Researcher: The target is Immunity protein 51 from Actinoplanes.

Target sequence: MSFSLLWRHGASSAHDEIPDETLYKLLAELDEGEDAEHGDVWLSEDATGWGIGVFAGDRGLVVLENTESDGRPFHRTGVSRQEAFVLFRRAADGQMAAIRAEPWRPGYGPE

Starting minibinder: MSVEDVQRLLEKIKDENVPSKALYSLKMLASGDIDNEPGFLRAIRVLEHALDVAKKNPGMLSKEEIEAIAEIIEYAREEVARLIAAR

Here is the predicted structure of the unmutated complex.
Amino acid sequence: MSFSLLWRHGASSAHDEIPDETLYKLLAELDEGEDAEHGDVWLSEDATGWGIGVFAGDRGLVVLENTESDGRPFHRTGVSRQEAFVLFRRAADGQMAAIRAEPWRPGYGPE
Amino acid sequence: MSVEDVQRLLEKIKDENVPSKALYSLKMLASGDIDNEPGFLRAIRVLEHALDVAKKNPGMLSKEEIEAIAEIIEYAREEVARLIAAR
């Protein structure tokens, strides 16, 4: 299955398999100082449109969305960087359906 | 500008001309489903990328479509500024 990574500064890359080191590097970009316009990195399944976004800052915000659907996005807060890595690793290992089945809240973040 | 203004601008944009991620963000903005800073920032990023792609591929979007997307980006930036100021 092909995955797309969106790096914090706009670069994208396609992968059939994603090494752990690549996921660590992707998440490490969230620690590169403040950039209000580039606060997030993403892993997406190309075939389905499901994607997981991890946001910079101390809120621990993670967003789940399907850009090939008309459905609303979903989010979680309080996700540590280690937990975000586990989410990305699971998605890259083909476990997106299990991730979607976890409790999420609607929207891009808390009101 | 308001969500109603975004809806009017969206009428100028043909769905088939816009990459799926950008179309998704436009629809979420027009429905009012984006109402917080992270959501608006995500939408801005996706729409700016779509304009960059259109710049590299002349004819992908009409001038009217480019202008409509640019106005929607400005709406989202104004909303971010409002949300930050309200803290």
């Amino acid at each position: 299955m092909s995955f797309s990574l969106l790096w914090r500064h706009g670069a994208s890359s396609a992968h059939d398999e994603i090494p752990d080191e690549t996921l660590y590097k992707l998440l490490a970009e969230l620690d590169e100082g403040e950039d209000a316009e580039h606060g997030d990195v993403w892993l997406s399944e190309d075939a389905t449109g499901w994607g997981i976004g991890v946001f910079a800052g101390d809120r621990g915000l993670v967003v789940l969305e399907n850009t090939e659907s008309d459905g609303r996005p979903f989010h979680r807060t309080g996700v540590s960087r280690q937990e975000a890595f586990v989410l990305f690793r699971r998605a890259a290992d083909g476990q997106m359906a299990a991730i979607r089945a976890e409790p999420w809240r609607p929207g891009y973040g808390p009101e | 500008m308001s969500v109603e203004d975004v809806q009017r601008l969206l009428e100028k944009i043909k769905d088939e001309n816009v990459p799926s991620k950008a179309l998704y963000s436009l629809k979420m903005l027009a429905s009012g489903d984006i109402d917080n800073e992270p959501g608006f920032l995500r939408a801005i990023r996706v729409l700016e990328h779509a304009l960059d792609v259109a710049k590299k591929n002349p004819g992908m979007l009409s001038k009217e479509e480019i202008e409509a997307i640019a106005e929607i980006i400005e709406y989202a930036r104004e909303e971010v500024a409002r949300l930050i100021a309200a803290r």

Modeller: All the structures and outcomes here are computed predictions, untested by experiment.

Researcher: Could you tell me whether D33E/L41Y in the binder tends to improve or spoil binding?

Modeller: It is predicted to improve it, and this mutant becomes the current lead. In a binder loop, the longer E33 keeps the salt bridge to target R72 and also reaches P73. On helix 3, Y41 rests against target H38, where leucine met A36, and binder R42 gains contact with target F55. The substitutions come together, so neither can take the credit alone.

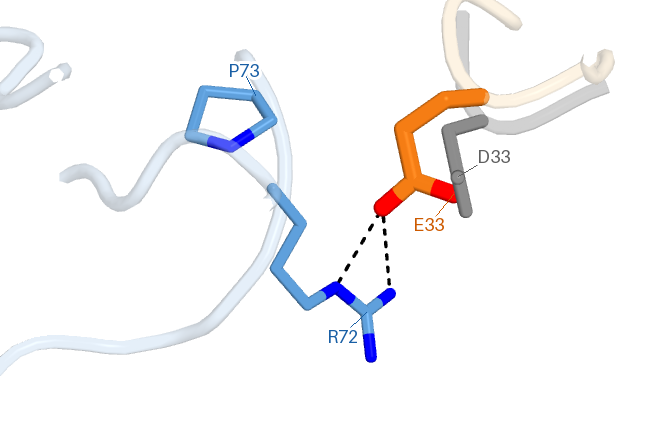
D33E beside target R72 and P73, with the old side chain gray, the new one orange and target residues blue. Throughout, dashed lines are the polar contacts of just the one model drawn; the text goes by what most predictions agree on, which may be fewer bonds.

Researcher: Would you expect H49Q to loosen the binder's hold?

Modeller: No, the predicted hold is about the same, so the lead stays. Histidine and glutamine at this helix 3 position both merely graze target G10, apparently leaving little to gain or lose.

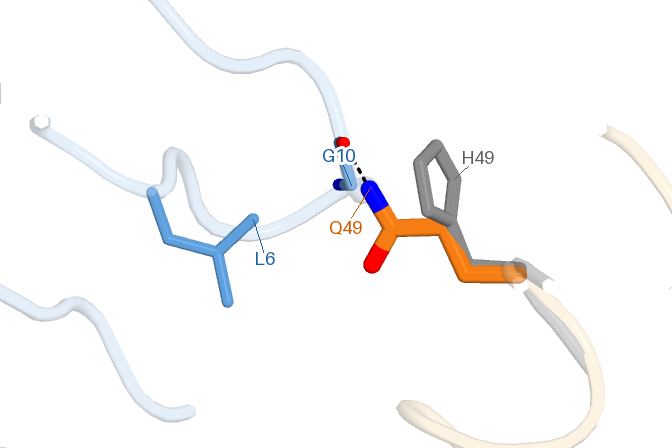
H49Q with target L6 and G10.

Researcher: I'm tempted to drop P38K. Would I miss a better binder?

Modeller: No, drop it; predicted binding declines. On helix 3, lysine lies against target F55 and L61 as proline does, while several contacts elsewhere shift. Its positive charge may be unwelcome near target R59.

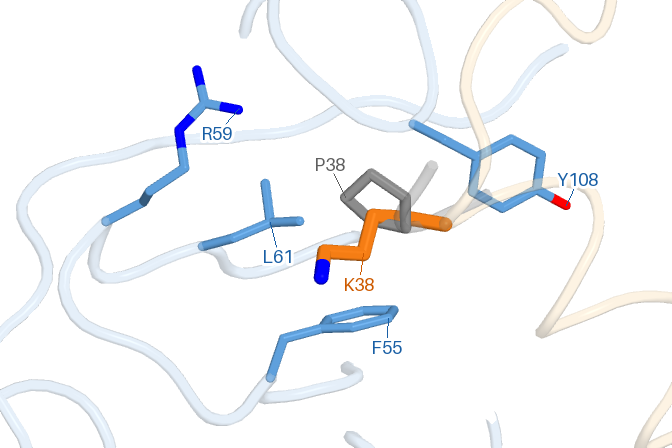
P38K with target F55, R59, L61 and Y108.

Researcher: Does R42E tend to help or harm binding?

Modeller: It harms predicted binding greatly, and no reliable bound arrangement emerges. In the lead, R42 on helix 3 forms salt bridges with target D40 and E65 and lies against W42 and F55. Glutamate would probably be repelled by those same acids.

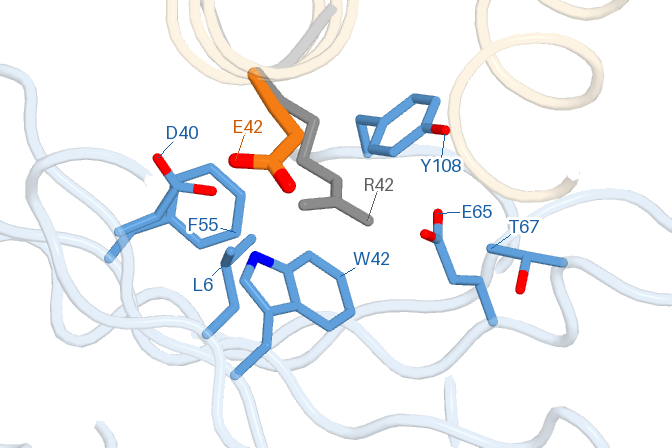
R42E laid onto the earlier design's pose, with target D40, W42, F55 and E65.

Researcher: Would Y24R/P38W weaken the hold?

Modeller: Yes, the expected hold is far weaker, and the mutant cannot be placed with confidence. In the lead, Y24 on helix 2 sits against target E65, N66 and T67 and hydrogen-bonds to the G71 backbone, while binder P38 meets target F55 and L61. With both patches altered, this mutant alone cannot assign blame.

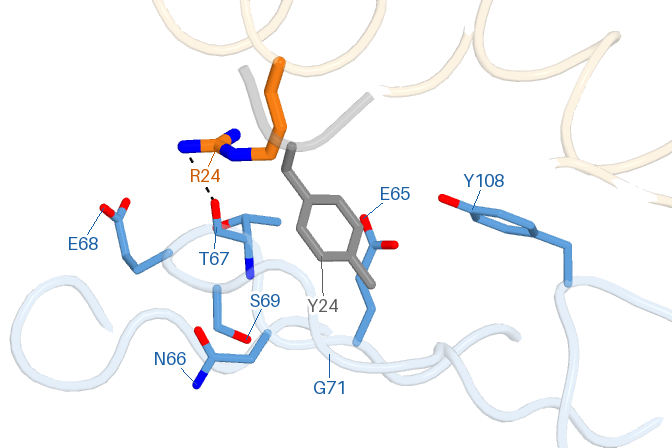
Y24R from the double mutant, with target E65, N66, T67 and G71.

Researcher: If I skip Y24R alone, am I passing up a better binder?

Modeller: No, modelled binding falls sharply even without P38W. Arginine makes a salt bridge to target E65 and hydrogen bonds to Y108 and the S69 and G71 backbones. However, it packs less broadly, and binder K27 and E33 lose their salt bridges to target D70 and R72. New polar contacts apparently cannot replace the aromatic ring's fit.

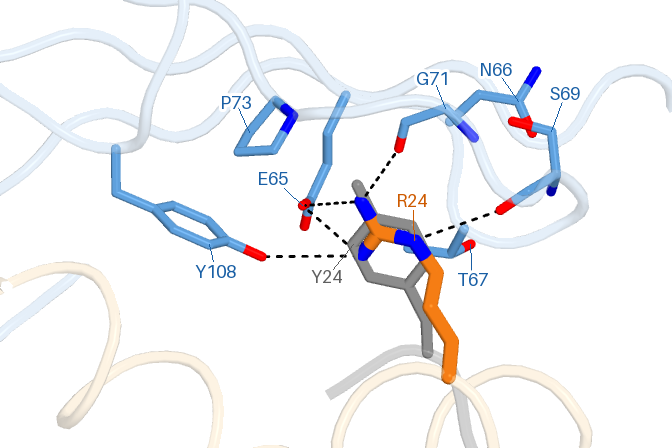
Y24R with target E65, T67, S69, G71 and Y108.

Researcher: Is R45D likely to improve binding or spoil it?

Modeller: It is predicted to spoil it. R45 on helix 3 hydrogen-bonds to the backbones of target W7, R8 and D40 and pairs with D40's charge. The short aspartate loses that network and puts a negative charge beside D40. Binder E33 also loses its bridge to target R72.

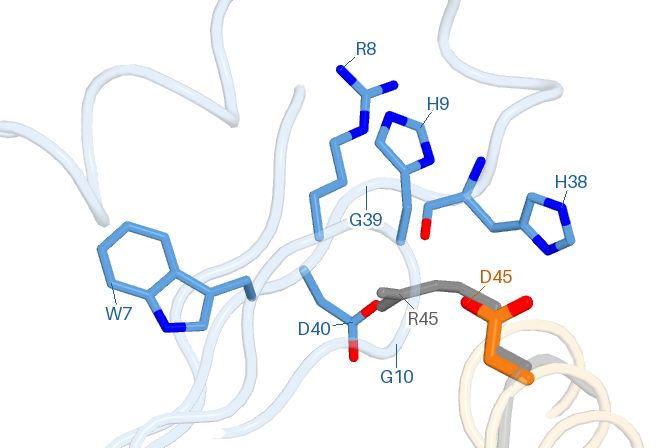
R45D with target W7, R8 and D40.

Researcher: Should I expect a looser grip from Y24K/E37H?

Modeller: Yes, far looser in the predictions, with no dependable binding pose. The binder gives up both its Y24 ring and E37 on helix 3, which hydrogen-bonds to target H38 in the lead. Either loss could contribute.

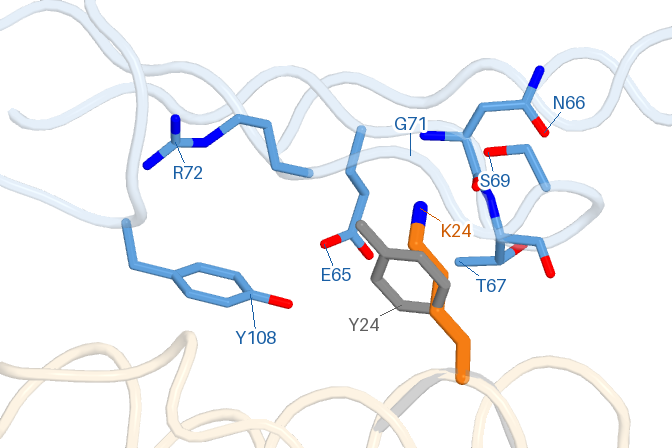
Y24K from the double mutant, laid onto the earlier design's pose, with target E65, N66, T67 and G71.

Researcher: Would leaving Y24K alone off the panel cost me a better binder?

Modeller: No, computed binding drops steeply without E37H too. Lysine still touches target E65 and T67 and hydrogen-bonds to the N66, S69 and G71 backbones, but binder E33 loses its bridge to target R72 and its contact with P73. As with arginine, a flexible cation seems a poor substitute for tyrosine.

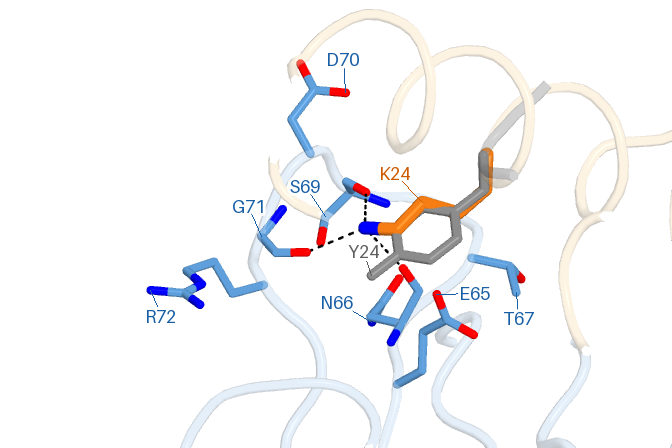
Y24K with target E65, N66, T67, S69 and G71.

Researcher: Which way does R45Y tend to move binding?

Modeller: Toward much weaker predicted binding, with no trustworthy placement on the target. Tyrosine has no positive charge for target D40, and its rigid ring probably cannot reproduce arginine's hydrogen bonds to the backbone.

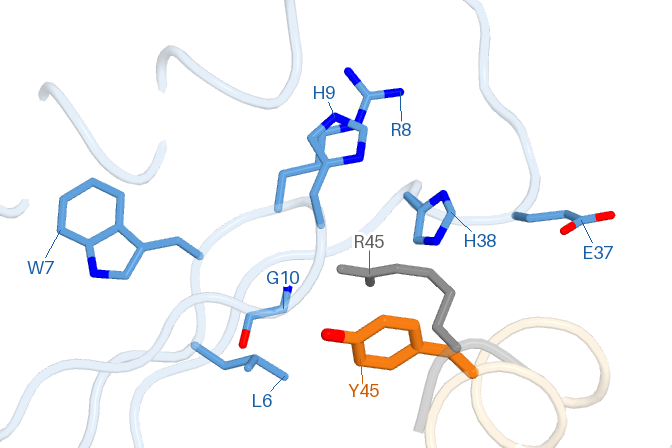
R45Y with target L6, W7, R8 and H38.

Researcher: Would you expect P38E to loosen the hold?

Modeller: No, it tightens the predicted hold and joins D33E/L41Y in the current lead. Glutamate keeps the contacts with target F55 and L61 and adds a salt bridge to R59. Set beside the lysine result, this suggests that R59's charge matters, although contacts also shift at binder E33, N36 and Y41.

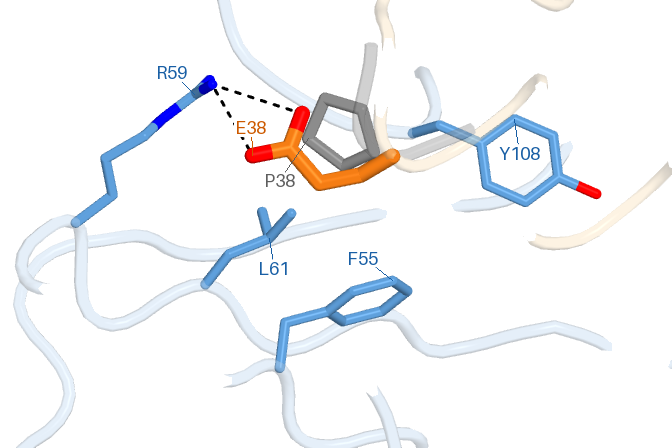
P38E with target F55, R59, L61 and Y108.

Researcher: Suppose I drop E38Y. Do I miss a better binder?

Modeller: Yes, keep it; it is predicted to bind better and becomes the current lead. Tyrosine trades the salt bridge for a hydrogen bond to target R59 and lies against R59 as well as F55 and L61. That broader fit may outweigh losses elsewhere, including the bridge from binder K27 to target D70.

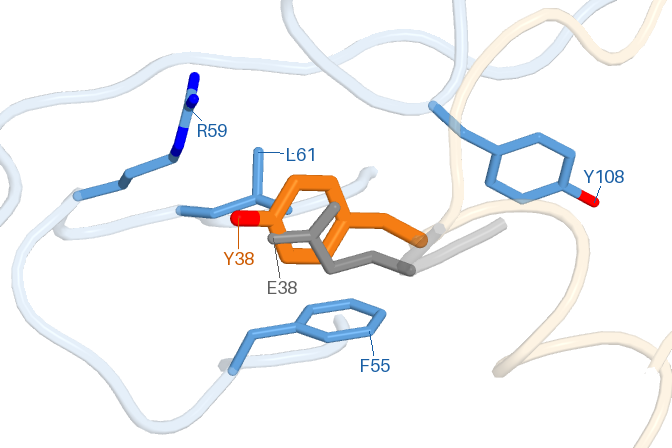
E38Y with target F55, R59, L61 and Y108.

Researcher: Does V3I tend to improve or spoil binding?

Modeller: It seems to do neither in the predictions, so V3 stays. Neither side chain at this helix 1 position makes lasting contact with the target.

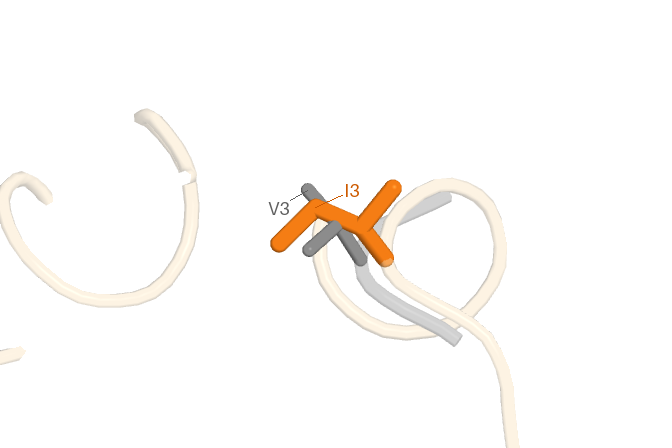
V3I, with no target residue close enough to draw.

Researcher: Would N36G/Y41D slacken the binder's grip?

Modeller: Yes, the modelled grip is far weaker, and its pose is uncertain. In the lead, loop residue N36 nestles against target Y108 and G109, and binder Y41 against target A36 and E37. Glycine removes a side chain and may make the loop floppier, while aspartate may repel target E37. Their effects cannot be separated here.

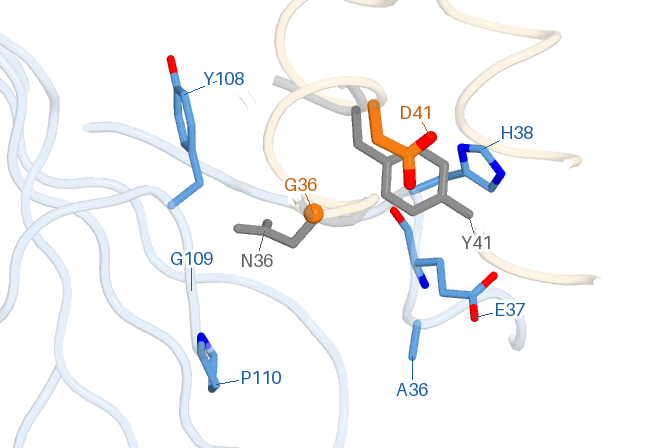
N36G/Y41D with target A36, E37, Y108 and G109.

Researcher: If Y38M comes off the panel, do I lose a better binder?

Modeller: No, let it go; expected binding is much worse. Methionine still reaches target F55 and L61 but loses both the packing and the hydrogen bond with R59. Hydrophobic contact alone apparently falls short of what tyrosine offers.

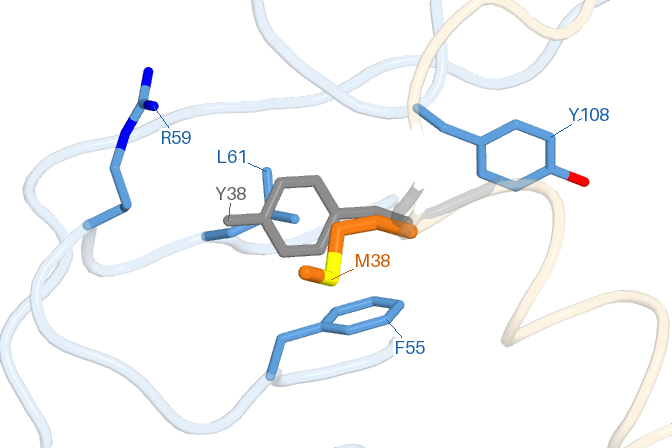
Y38M with target F55, R59, L61 and Y108.

Researcher: Could you tell me whether R45K helps or hurts binding?

Modeller: It helps predicted binding and is carried into the current lead. Lysine preserves the salt bridge to target D40 and the hydrogen bonds to the W7, R8 and D40 backbones. It sits against target L6, R8 and H38, where arginine meets E37, H38 and D40. Its smaller charged tip may fit this site more comfortably.

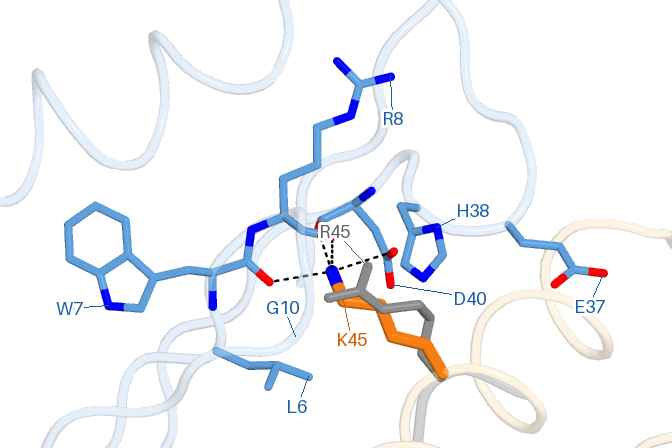
R45K with target L6, W7, R8, H38 and D40.

Researcher: Which design comes out best overall?

Modeller: The one carrying D33E/P38Y/L41Y/R45K. It is predicted to bind far better than the starting design, with a confidently modelled interface.

Final sequence: MSVEDVQRLLEKIKDENVPSKALYSLKMLASGEIDNEYGFYRAIKVLEHALDVAKKNPGMLSKEEIEAIAEIIEYAREEVARLIAAR

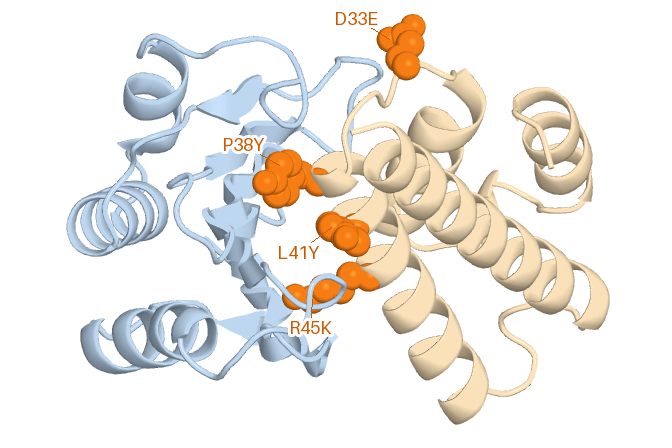
The final complex, with the target pale blue, the binder pale orange and side chains that differ from the start as orange spheres.

Researcher: What does this target want from a binder?

Modeller: The predictions favor an interface carried by binder helix 3, supported by helix 2 and the loop between them. They favor positive charges at binder positions 42 and 45: arginine at 42 for target E65 and W42, and preferably lysine at 45 for target D40 and the nearby backbone.

Tyrosine does best among the residues tried at binder position 24, against target E65 to T67, and at 38, where it engages target F55, L61 and R59 together. Binder E33 and Y41 are favored as a pair.

In the binder, the predictions argue against acids at 42 or 45, tyrosine at 45, lysine or arginine at 24, lysine or methionine at 38, and the N36G/Y41D combination.